A tyrosine, followed along the same strand by a leucine, a histidine and a glycine, marks the binding site on 6-carboxy-5,6,7,8-tetrahydropterin synthase from Alphaproteobacteria. The starting design, a 71-residue minibinder, runs its third strand alongside this stretch and also leans on a nearby target helix. All structures and binding effects described here are computed, not measured.

Target sequence: MKITITQKIGFDSGHRIIGHETKCKYLHGHRYTAEFTFEAEELDPLGRIIDFGIIKEILNNWINTYWDHNVILANGDEKLANSIKLATNQKPYMLPFNPTAENMAVYLLNDVCPKLFSSYEVRCIKVRLYETPNCYSEATF

Starting binder: SKSAEEFEFNFDPPQSPVEVYDLPNGIVLVGVSASPDVRFPFAVLDRDDPDFDELYEEALAEMEEYYRENQ

Computed backbone of the complex, before any changes:
Amino acid sequence: MKITITQKIGFDSGHRIIGHETKCKYLHGHRYTAEFTFEAEELDPLGRIIDFGIIKEILNNWINTYWDHNVILANGDEKLANSIKLATNQKPYMLPFNPTAENMAVYLLNDVCPKLFSSYEVRCIKVRLYETPNCYSEATF
Amino acid sequence: SKSAEEFEFNFDPPQSPVEVYDLPNGIVLVGVSASPDVRFPFAVLDRDDPDFDELYEEALAEMEEYYRENQ
């Protein structure tokens, strides 16, 4: 039997995509909702599962520290990143690829959650990231 | 310097159709003032670009059109 739980986290971030186009590149703002799905192999011998409060606290702490009310930029966009840091004293979060909803979902699933939950007996198996209420990207194992 | 709230995605109602933010190191943001949805673009310009003046006028025109179309 596979037991799953899902935690939703909302945050506001700006981002932009860099490429070869000759026109100005736009910085966009979104109200993201991320859904994190965890699997547990079984209940422990005492019938206990991991506390939802623990998952929520860990995820909220990371999101609030790094992405919420921040700008997410690709490596190579350092001039914009430095200008924002100087203007706001807030360092943009840098990714090794364009911060598309697809890449952000993959990053949360592949890079963030494994590190955050390495000492727990749960595994994040899916991240669904909404850029708008009706539009999402989903990364899954 | 300008505060992080200038990039918040729930701005108060706009006081003008287009806003310009002059950031350090020659970066200029040209954007539509807040709407309730706050999902509007900011054009990112660089004063070191030899075409800056032309790109600036284009960004202003694009953002004014965007504002008009989304009221």

Every change is made in the binder. Each mutant is built on, and compared with, the best design so far, called the reference.

With N25V and A43T, the binder's predicted hold on the target loosens sharply. Loop residue N25 only grazes the target helix, while A43, on the third strand, rests against target Y26. Both replacements branch close to the backbone, but the mutant has no reliable pose to show whether either causes crowding.

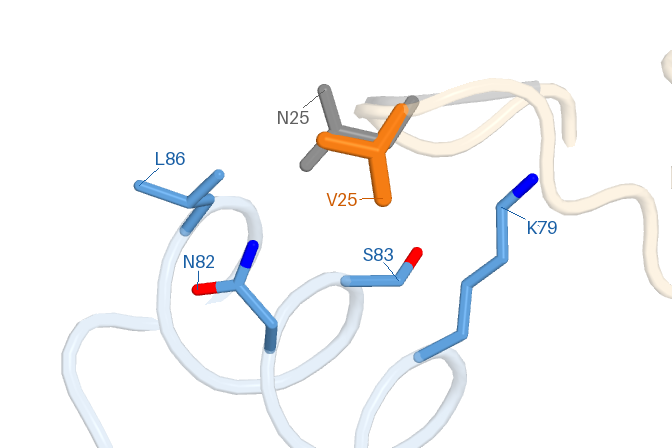
N25V near target K79, S83 and L86, with the old side chain gray, the new one orange and target residues blue. Throughout, dashed lines are the polar contacts of just the one model drawn; the description keeps to bonds found in a majority of the models.

Against the reference, the V38L and F42D mutant loses heavily on predicted affinity. Binder V38 hardly reaches target G29, whereas F42 hydrogen bonds with target L27, backbone to backbone. No convincing complex emerges. Aspartate is a poor strand former and may disturb that pairing, though the two changes cannot be separated.

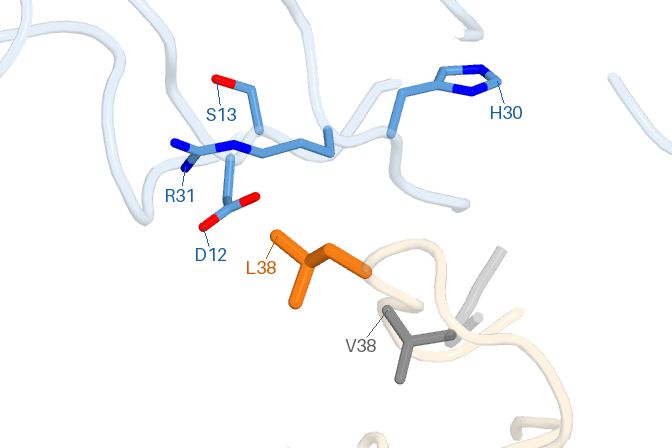
V38L near target D12, S13, H30 and R31.

F9L with V44T may render the binder far less potent, as no dependable binding mode is predicted. Binder F9 has no lasting target contact, but V44 pairs with the backbone of target K25 and nestles against R16, L27 and L80. Threonine keeps valine's shape while putting a hydroxyl beside those leucines, a plausible penalty.

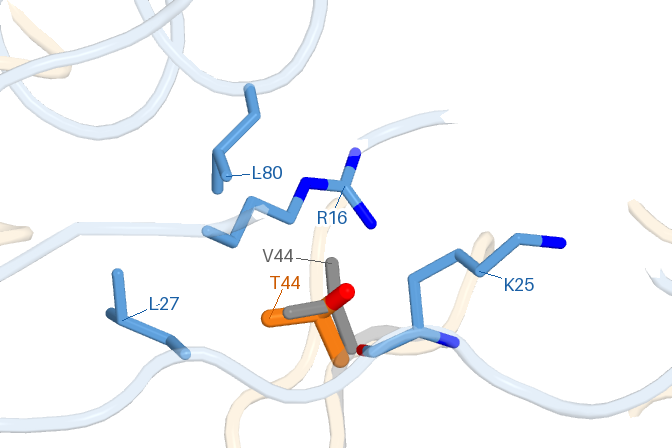
V44T laid onto the reference pose, with target R16, K25, L27 and L80.

In this binder, N10Y with L23N greatly reduces predicted binding. Binder N10 makes no consistent contact, while L23, on the first strand, lies against target S83. Asparagine may serve that spot less well than a nonpolar side chain, but the mutant's placement is too uncertain to tell.

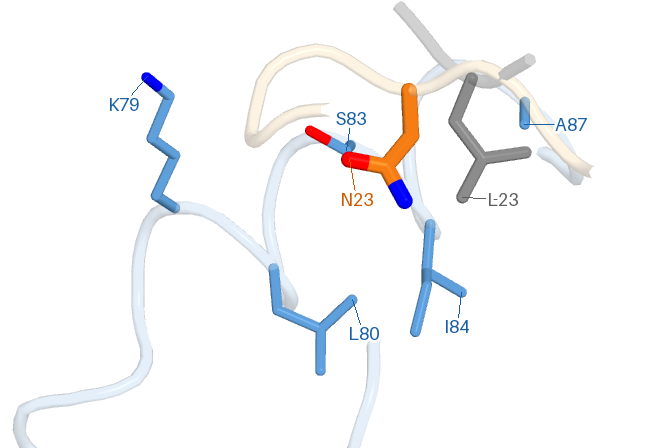
L23N laid onto the reference pose, near target L80, S83, I84 and A87.

For P24I with E62Y, the computed call is that binding is far down. Binder P24 touches target L86 and A87, and its backbone hydrogen bonds to S83. Binder E62, on the helix, hydrogen bonds to target Y26. The mutant finds no trustworthy pose, perhaps because it gives up proline's rigidity, glutamate's carboxylate or both.

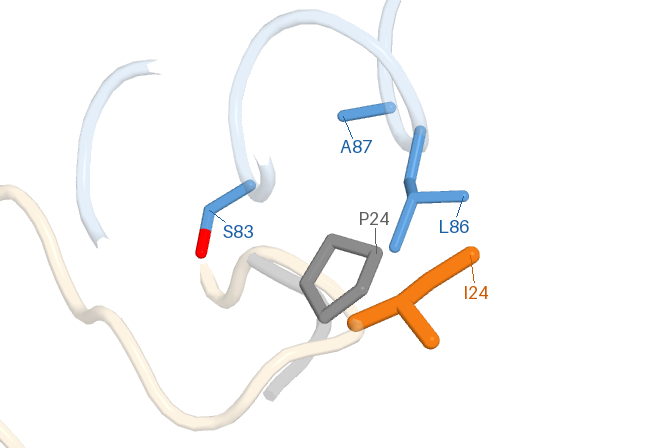
P24I beside target S83, L86 and A87.

Once S1R and L29M are introduced, binding is expected to decrease. Binder position 1 stays clear of the target with either side chain. On the second strand, L29 skims target L80, whereas M29 settles against target L27. These contacts do not explain the loss.

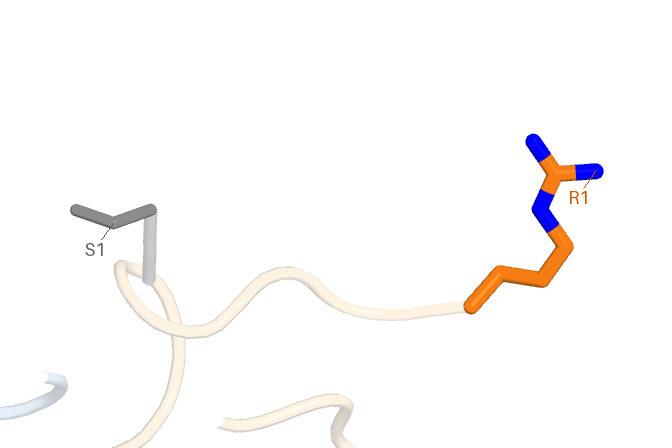
S1R, with the old binder laid onto the new pose and no target residue close enough to draw.

With A4I and L29M, the modelled hold weakens greatly, and no clear pose remains. Binder A4 sits at the fringe of target T88 and Q90. Since the previous mutant carries L29M and still docks, the bulkier isoleucine is a suspect, alone or together with the methionine.

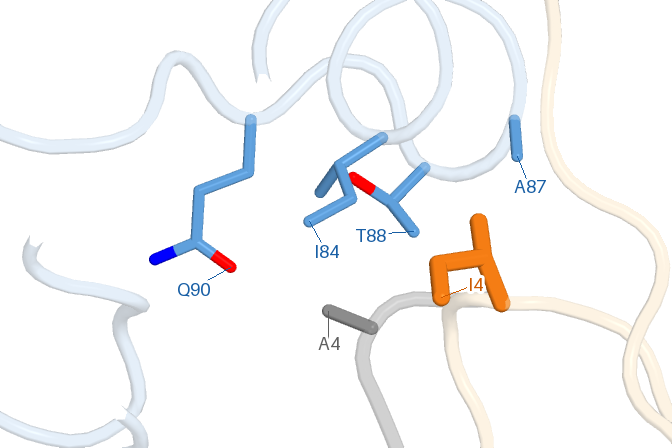
A4I laid onto the reference pose, near target I84, A87, T88 and Q90.

Against the reference, the F40L and P41R mutant wins on predicted affinity. Both original residues, on the third strand, only brush the target. Now L40 touches target G29 and pairs with its backbone, while R41 lies against target Y26 and H28. Proline lacks a backbone NH and restricts strand geometry, so removing it may let the pairing extend. This mutant becomes the reference.

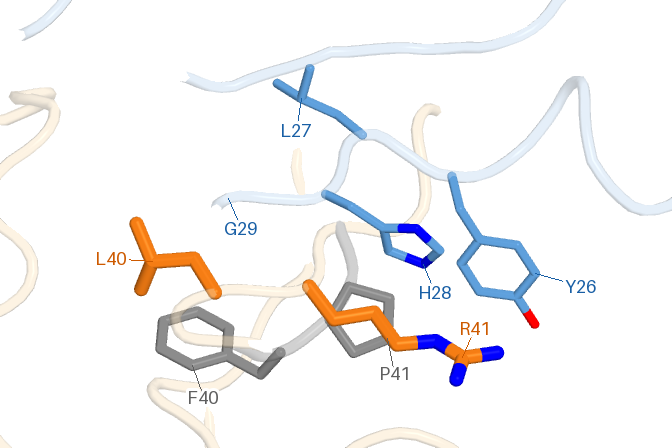
F40L and P41R alongside target Y26, L27, H28 and G29.

A43Q with V44Q may leave the binder much less potent, and the prediction offers no firm pose. In the reference, A43 meets target Y26, and V44 sits against target R16 and L80 while pairing with K25. As with V44T, a polar group enters a largely nonpolar spot, though again alongside a second change.

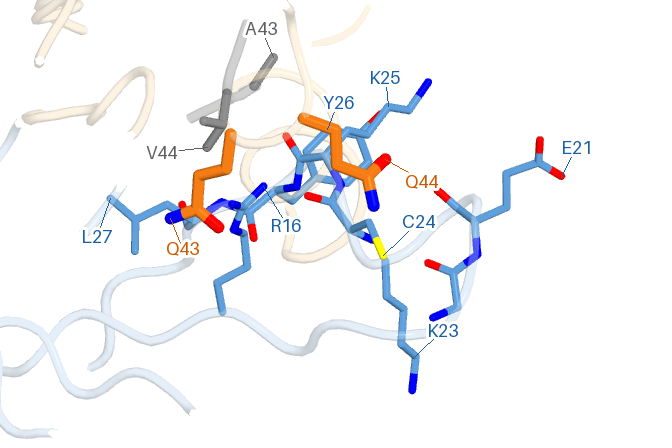
V44Q and A43Q laid onto the reference pose, near target R16, K25, Y26 and L27.

In this binder, V18P with L40F boosts predicted binding. Position 18 stays off the target, so any effect there is probably indirect. The restored F40 keeps the backbone bond to target G29 and spreads its ring across G14, L27, H28 and G29. Leucine is therefore not needed for that bond, which suggests that P41R opens the way to it. Both changes are carried forward.

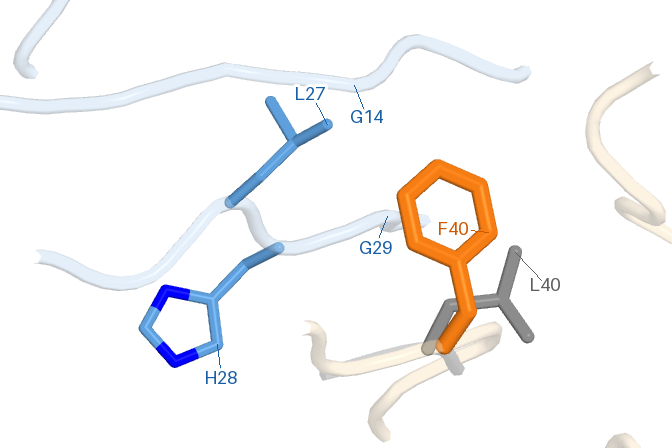
L40F with target G14, L27, H28 and G29.

The computed call for R39T with E62D is that binding is about flat. Binder R39 forms a salt bridge with target D12 but also approaches the like-charged R31. T39 gives up both, keeps the pairing with target G29 and hydrogen bonds to the backbone of G29 and H30. The shorter D62 loses the hydrogen bond to target Y26. Gains and losses may cancel, and the reference stays.

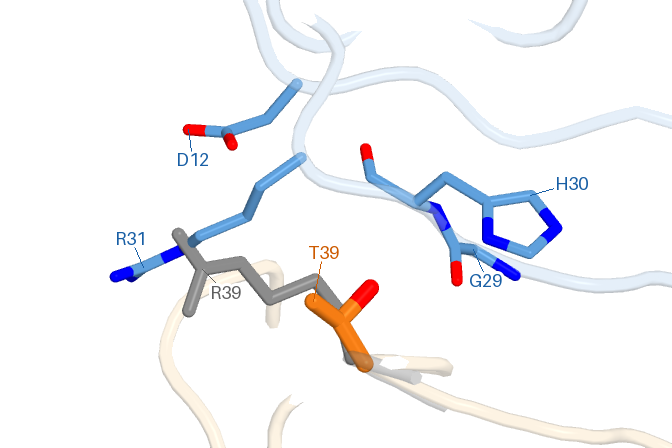
R39T near target D12, G29, H30 and R31.

With L23F and N25D in place, binding is expected to fall. Both binder positions go from marginal to close contact: F23 rests on target S83 and A87, and D25 hydrogen bonds with K79 and S83. Between them, however, binder P24 loses its bond to S83 and its fit against L86 and A87. The new contacts seem to displace more useful ones.

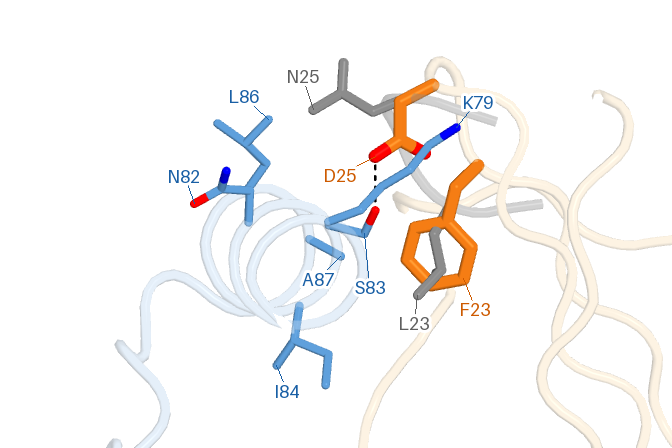
N25D and L23F beside target K79, S83, L86 and A87.

With V32L and L60M, the predicted hold tightens. Binder position 32, on the second strand, meets target Y26 as either valine or leucine, and helix position 60 remains off the interface. Elsewhere, binder F7 gains a backbone bond with target A87, F11 reaches G14 and V38 reaches H28, while R39 leaves both D12 and R31. The changes may reseat the binder, though the contacts do not show how. This mutant is the new reference.

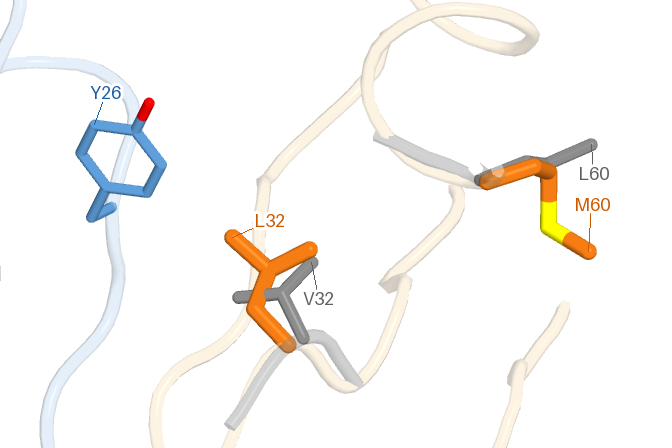
V32L and L60M, with target Y26.

Against the reference, the V38R and F40H mutant loses by a wide margin on predicted affinity. Binder R38 adds a hydrogen bond to target H28 but lacks valine's contact with H30. H40 keeps the backbone pairing with G29, yet loses phenylalanine's packing across G14, L27, H28 and G29. Binder F7 also lets go of target A87. A smaller, polar ring seems a poor match for this patch, although V38R may contribute.

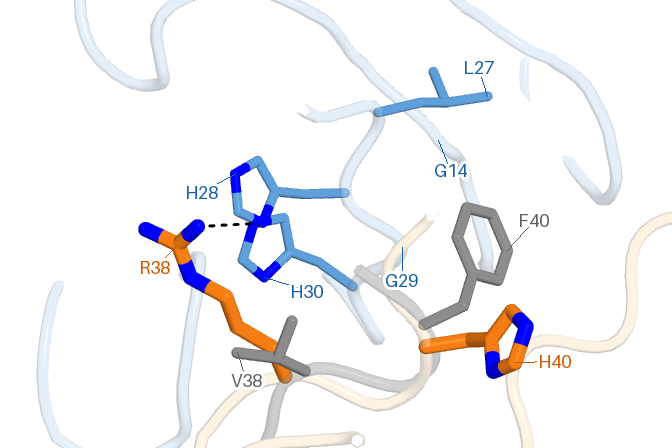
F40H and V38R near target G14, L27, H28, G29 and H30.

E6F with F11A may render the binder less potent, by prediction. Binder F6 touches target T88 but cannot make glutamate's side-chain hydrogen bond to N89. A11 is too short to replace the ring that covers target D12, S13, G14 and H69. Binder F7 also loses A87 and T88, so the amino-terminal loop appears to lose much of its grip.

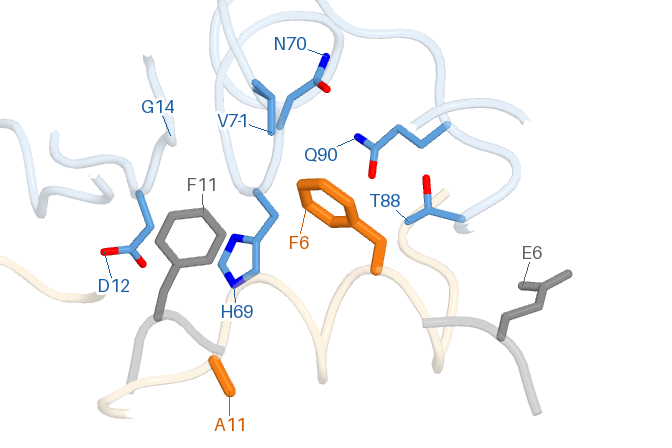
F11A and E6F near target D12, G14, H69 and T88.

In this binder, N25I with L29Q strongly reduces predicted binding. Binder I25 presses on target K79 and S83, but P24 loses its bond to S83, as it does in the N25D mutant. Q29 gives up leucine's faint contact with target L27, and its polarity may unsettle the second strand. Binder F7 loses its backbone bond to target A87 as well.

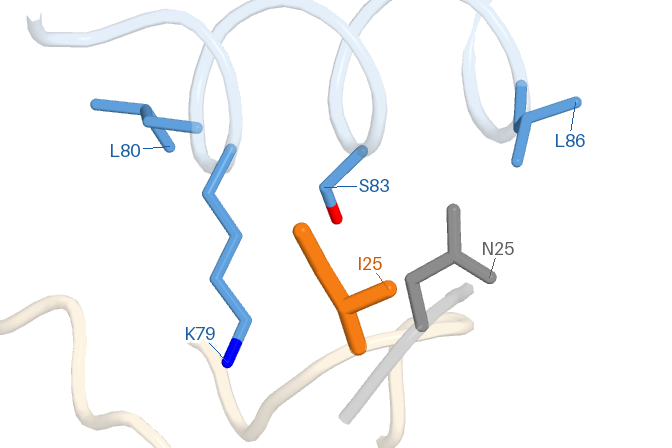
N25I near target K79, L80, S83 and L86.

The best design overall is the V32L and L60M mutant, which also carries V18P and P41R. It is predicted to bind far better than the start, with a confidently modelled interface.

Final binder: SKSAEEFEFNFDPPQSPPEVYDLPNGIVLVGLSASPDVRFRFAVLDRDDPDFDELYEEAMAEMEEYYRENQ

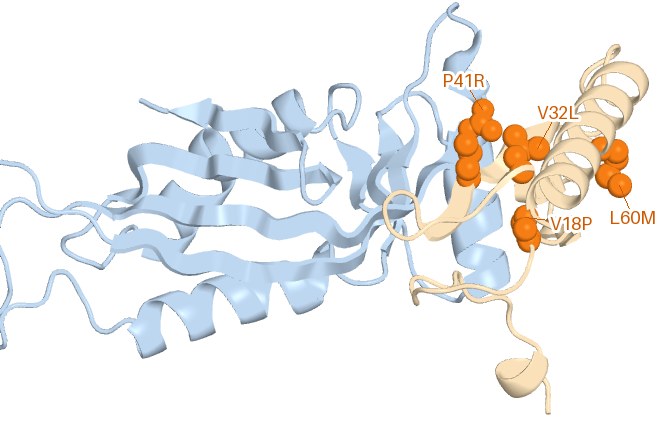
The final complex, with the target pale blue, the binder pale orange and side chains that differ from the start as orange spheres.

Because the changes come in pairs, lessons about single positions remain inferences. Above all, the predictions favor a binder strand whose positions 39, 40, 42 and 44 pair with the backbone of target G29, L27 and K25. They favor phenylalanine at 40, arginine over proline at 41 beside target Y26 and H28, and nonpolar valine at 44 against target L27 and L80. Binder position 39 appears to accept arginine or threonine.

Around that strand, the favored design sets L32 against target Y26, P24 and I27 against the target helix, and acidic D46 and D48 near target K79. Its amino-terminal loop supplies E6 for target N89 and aromatic rings at 7, 9 and 11. The predictions argue against polar replacements at binder positions 40, 42 and 44, against trimming F11, and against new contacts at 23 or 25 that come at the expense of P24.